The target was a DUF4325 domain-containing protein from Lachnospiraceae.

Target sequence: MVNIEIRIDVPDNVSIVAGPGPGRDAYKRNKHVIDIDCMNIISFPAHVNRIIGSFFTGFFEELRKNMTPGEIKEHFAFEESMQCYESAMQAFNKYIADNE

Starting antibody Fv, numbered sequentially along each chain: VH: EVQLVESGGGLVQPGGSLRLSCAASEFTIDEFYMSWVRQAPGKGLEWVSVISTDGATYYADSVKGRFTISRDNSKNTLYLQMNSLRAEDTGVYYCARDYWNLLDYWGQGTLVTVSS VL: DIQMTQSPSSLSASVGDRVTITCQASQDEDFLVNWYQQKPGKAPKLLIFDFSKLHTGVPSRFSASGSGTDFTFTISSLQPEDIATYYCHQVLDDPKTFGQGTRLEIK

The structures here were computed rather than measured, so every effect on binding is a prediction too.

## Design 1: VH 99, VL 50 and 94

With VH Y99->K, VL D50->N and VL D94->R, the binder was expected to bind far less tightly than the start, which remained our working design. Originally, VH Y99 lay against target P11, VL D50 hydrogen-bonded to the backbone of target S15, and VL D94 formed a salt bridge with target R24. The variant could not be placed reliably. Repulsion between arginines was plausible, but no swap could be singled out.

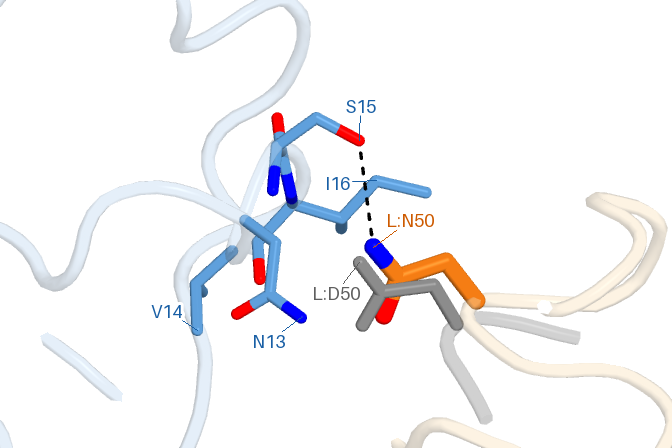
VL D50->N beside target N13 to I16, with the old side chain gray, the new one orange and target residues blue. Here and below, any dashes link polar atoms that lie close in one sampled model; the text follows the consensus of the predictions, so the two can differ.

## Design 2: VH 54

VH D54->E was predicted to perform much like the working design and was not kept. The longer acid still rested on target K28, but lost the salt bridge and approached the like charge of target D25. A new hydrogen bond from VH Y33 to the backbone of target G21 may have compensated.

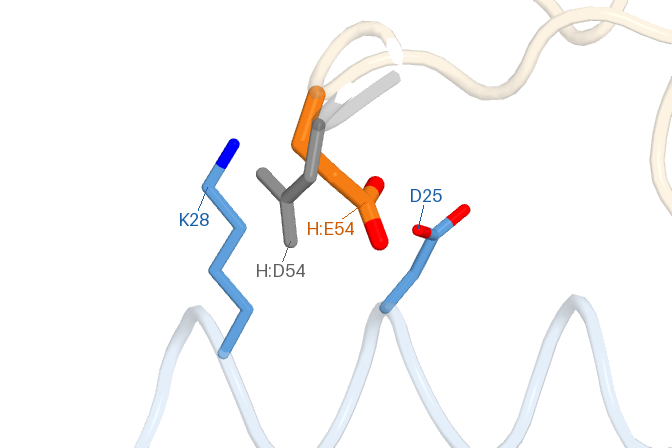
VH D54->E beside target D25 and K28.

## Design 3: VL 49

The VL F49->S variant looked like neither a better nor a worse binder in the model, and was set aside. This framework phenylalanine had only grazed target N13, so serine, with no lasting contact, apparently gave up little.

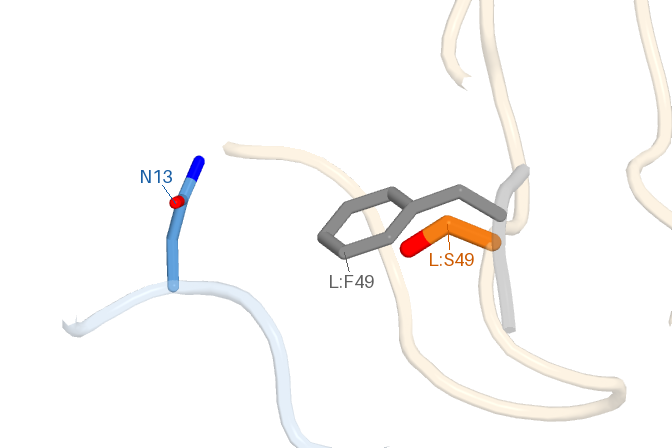
VL F49->S beside target N13.

## Design 4: VH 54, VL 30 and 50

After VH D54->E, VL D30->I and VL D50->M, the binder was predicted to bind less readily, and the swaps were dropped. VH E54 again lacked the salt bridge, and VL 30 shifted from target I52 to R50. VL M50 lay against target V14 and I16 but lost the hydrogen bond to the S15 backbone. Since the VH swap was neutral alone, suspicion fell on the VL pair.

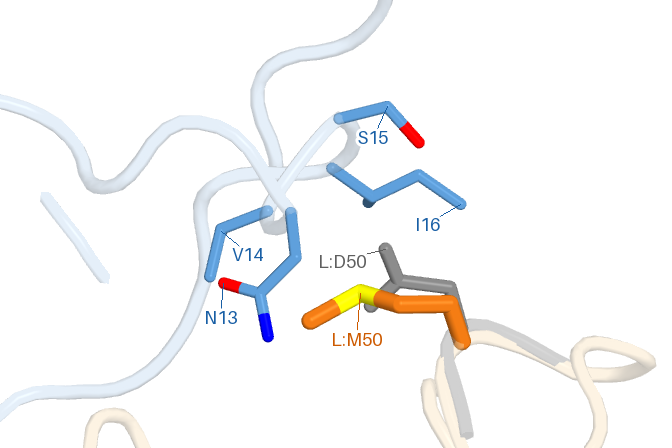
VL D50->M beside target N13 to I16.

## Design 5: VH 101

With VH N101->R applied, computed binding was reduced, so asparagine stayed. In CDR-H3, it had hydrogen-bonded to the backbone of target A18 and leaned on P22. Arginine reached the backbone of target I16 instead, while VL L32 and VL D50 each lost a contact. The shorter side chain probably suited its neighbors better.

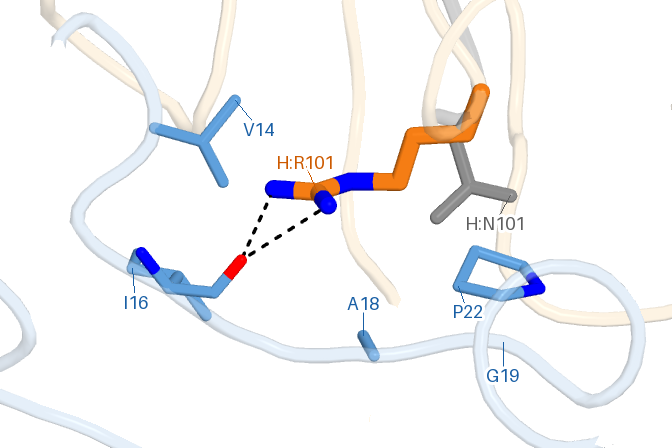
VH N101->R among target I16, A18 and P22.

## Design 6: VH 58

The short prediction for VH Y58->L was likely no change, and it was not adopted. This CDR-H2 tyrosine only brushed target R24 and leucine made no steady contact, so little seemed at stake.

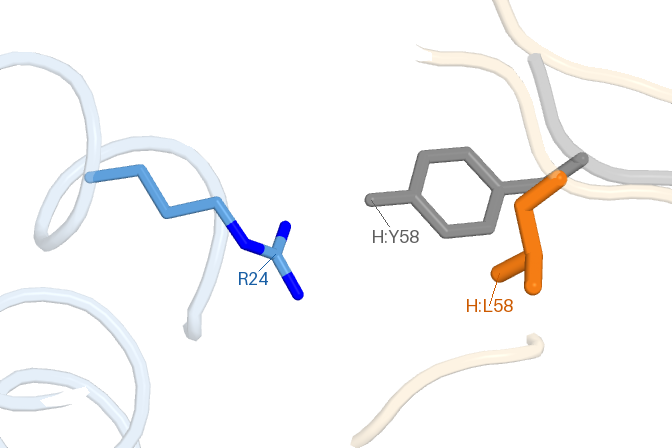
VH Y58->L beside target R24.

## Design 7: VH 102

With VH L102->M, the binder was expected to bind far more tightly, and this became the working design. The CDR-H3 leucine had no stable target contact, and methionine only skimmed target N13 and V14. Elsewhere, VH Y58 gained packing and a hydrogen bond with target R24, and VL F51 met target I52, while VL L92 eased off target S54. Flexible methionine may have let the loops settle differently, since its own contacts did not explain so large a gain.

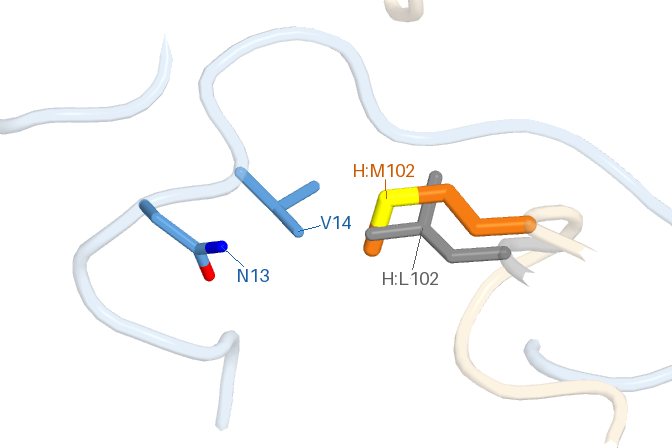
VH L102->M beside target N13 and V14.

## Design 8: VH 54

VH D54->R was predicted to underperform the working design and was discarded. Arginine still lay against target K28, without the salt bridge. Glutamate had lost that bridge harmlessly, so the likelier problem was a positive charge beside lysine.

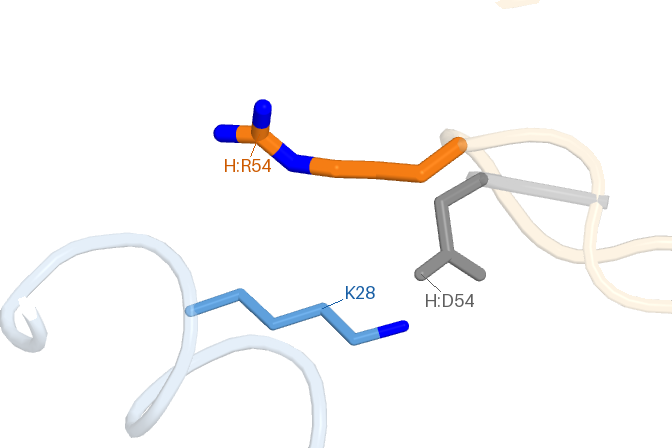
VH D54->R beside target K28.

## Design 9: VH 101, VL 30 and 50

The variant with VH N101->W, VL D30->W and VL D50->L looked like a far worse binder in the model, with no dependable pose, and was dropped. The original residues had hydrogen-bonded to the target backbone at A18, G53 and S15, respectively, and VL D30 by now also paired with target R50. Bulky hydrophobic side chains presumably could not replace those polar links.

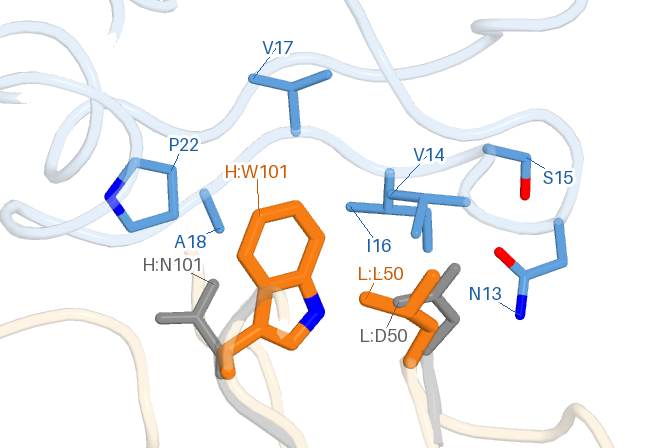
VH N101->W and VL D50->L, laid onto the earlier design's pose, beside target N13 to A18 and P22.

## Design 10: VL 94

With VL D94->E applied, predicted binding was maintained, and the working design stood. The CDR-L3 aspartate now barely reached target R24, whereas glutamate formed a salt bridge with it and touched target P20. Lost packing by VH Y58 and VL F51 may have cancelled the benefit.

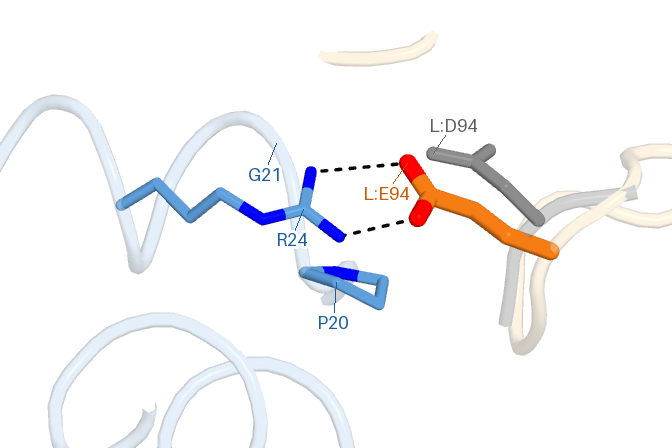
VL D94->E beside target P20, G21 and R24.

## Design 11: VL 92

For VL L92->Y, the prediction was better binding, and the swap joined the working design. In CDR-L3, leucine had only grazed target P20 and S54. Tyrosine settled against target I52 and S54, and its backbone hydrogen-bonded to S54, while VL D50 gained bonds to target S15 and I16. The larger ring probably filled this patch better, outweighing losses that included the salt bridge to target K28.

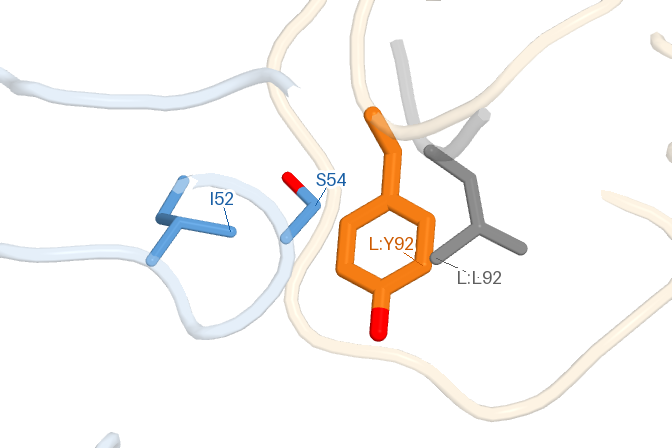
VL L92->Y beside target I52 and S54.

## Design 12: VL 51

With VL F51->Y, the binder was expected to bind about as tightly, so the swap was left out. This CDR-L2 ring stayed on target I16 and added packing and a hydrogen bond with target R50. Such a bond may merely replace one to water.

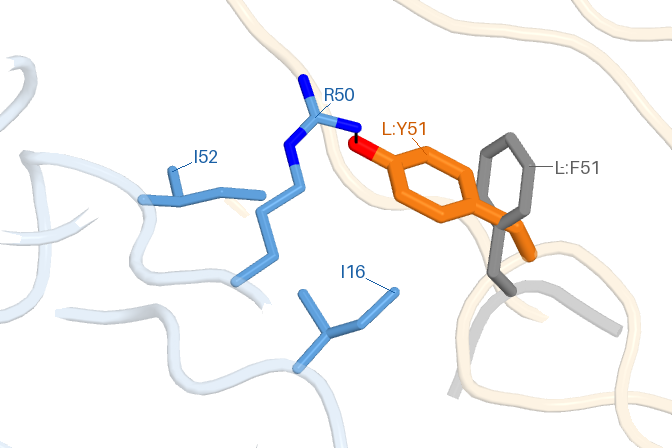
VL F51->Y beside target I16, R50 and I52.

## Design 13: VL 32, 49 and 92

Together, VL L32->I, VL F49->L and VL Y92->L were predicted to fall far behind the working design, and none was kept. VL I32 extended its contacts from target I16 to A18 and I52, but VL L49 scarcely reached target N13, and VL L92 gave up tyrosine's hold on target I52 and S54. The VL D94 salt bridge to target R24 also went. Undoing the tyrosine probably contributed, though its share was unclear.

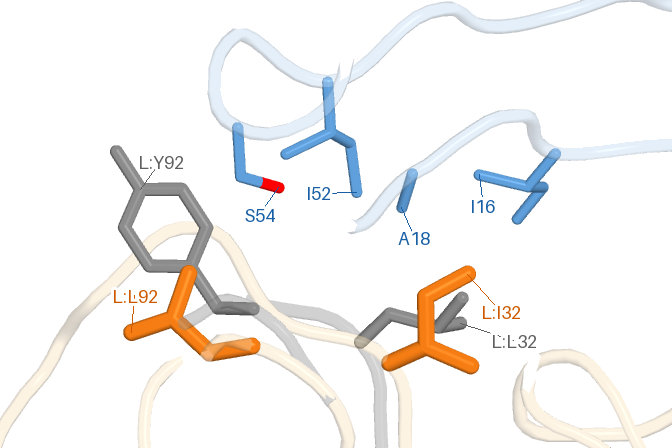
VL L32->I and VL Y92->L among target I16, A18, I52 and S54.

## Design 14: VL 50

The VL D50->L variant looked like a far worse binder in the model, so aspartate stayed. From CDR-L2, it had hydrogen-bonded to the target's S15 side chain and to the S15 and I16 backbone. Leucine still touched target V14 and I16 but made none of those bonds. This lone swap suggested that the target loop needed a hydrogen-bond acceptor here, despite its greasy side chains.

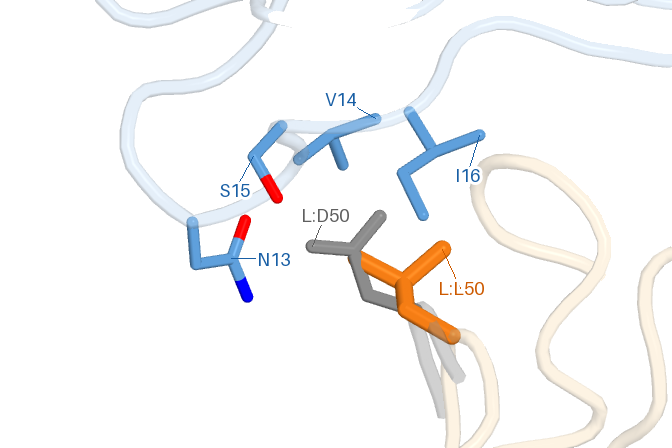
VL D50->L beside target N13 to I16.

## Design 15: VH 56, VL 29 and 51

After VH A56->L, VL E29->K and VL F51->I, the binder was predicted to bind more readily, and all three entered the working design. VH L56 brushed target R24 and E61, where alanine had no steady contact. VL 29 lost a faint touch on target K94, and VL I51 stayed against target I16. Nearby, VL L32 regained target A18 and VL K53 bonded to target S15, while VL D50 lost some contact. These modest shifts did not reveal which swap helped.

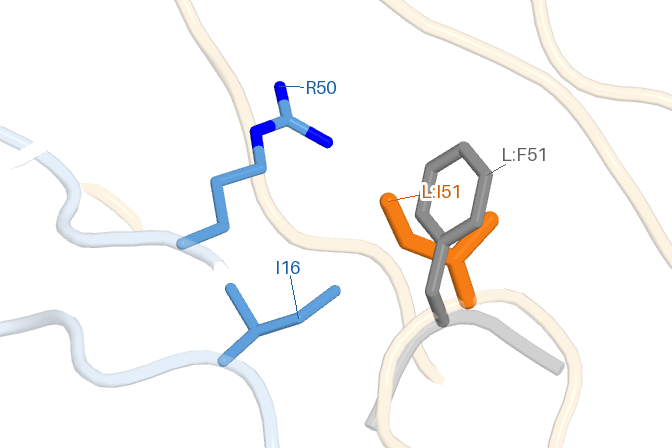
VL F51->I beside target I16 and R50.

## Design 16: VH 33 and 58, VL 92

With VH Y33->E, VH Y58->F and VL Y92->L applied, computed binding was reduced, and the working design stood. VH E33 formed a salt bridge with target R24 but lost the bond to the backbone of target G21. VH F58 lacked the hydroxyl to bond with target R24, and VL L92 held target S54 but lost I52. The new charge pair apparently could not make up for the tyrosines.

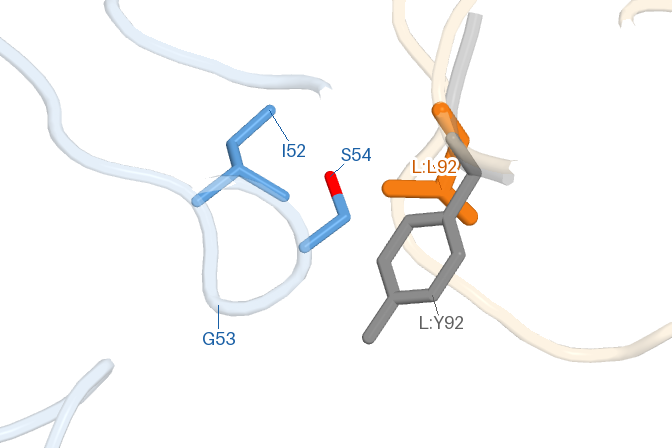
VL Y92->L beside target I52, G53 and S54.

## Design 17: VH 54 and 100, VL 50

For VH D54->W, VH W100->Y and VL D50->M, the prediction was far worse binding, and none was retained. VH W54 lay against target D25 and K28 with no salt bridge. The smaller VH Y100 kept target P11, V14 and P22 but lost V10 and V17. VL M50 forfeited the backbone bonds, as leucine had. Any of these could have contributed.

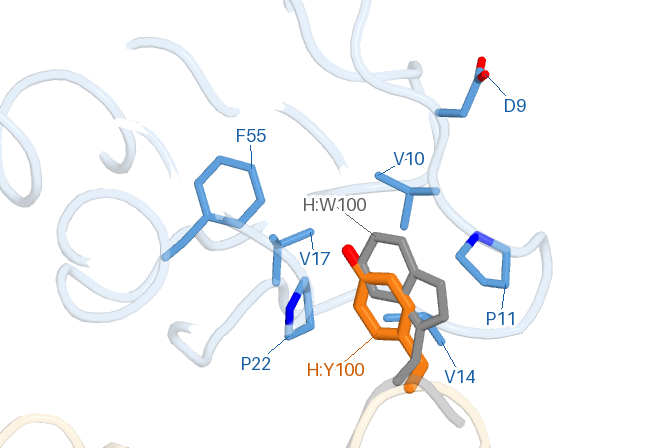
VH W100->Y among target V10, P11, V14, V17 and P22.

## What the predictions favored

The best overall was design 15, carrying VH A56->L, VH L102->M, VL E29->K, VL F51->I and VL L92->Y. It was predicted to bind far better than the start, with a confidently modeled interface.

Final sequence: VH: EVQLVESGGGLVQPGGSLRLSCAASEFTIDEFYMSWVRQAPGKGLEWVSVISTDGLTYYADSVKGRFTISRDNSKNTLYLQMNSLRAEDTGVYYCARDYWNMLDYWGQGTLVTVSS VL: DIQMTQSPSSLSASVGDRVTITCQASQDKDFLVNWYQQKPGKAPKLLIFDISKLHTGVPSRFSASGSGTDFTFTISSLQPEDIATYYCHQVYDDPKTFGQGTRLEIK

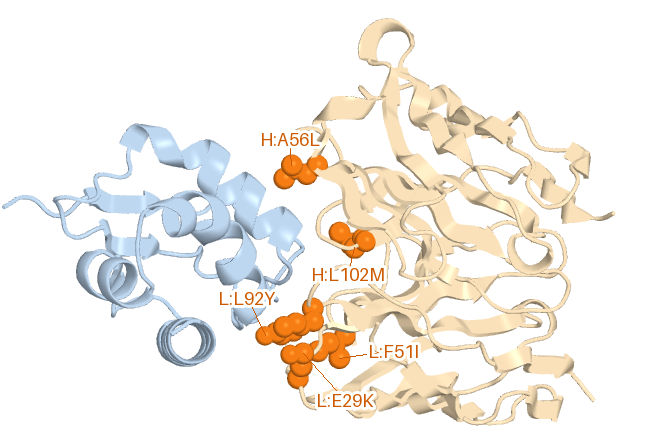
The final complex, with the target pale blue, the binder pale orange and side chains changed from the start as orange spheres.

The predictions favored short polar side chains facing the backbone of the target's S15 to A18 loop: aspartate at VL 50 and asparagine at VH 101. They also favored methionine at VH 102 and a tyrosine ring at VL 92 against target I52 and S54. VH W100 covered the target's valines and prolines, VH Y33 and VH Y58 bonded to target R24, and VL D30 paired with target R50, though these roles were only tested in combined swaps.

They argued against a hydrophobic residue at VL 50, arginine at VH 101, a positive charge at VH 54 beside target K28, and a return to leucine at VL 92. An extra salt bridge or hydrogen bond did not by itself ensure better predicted binding.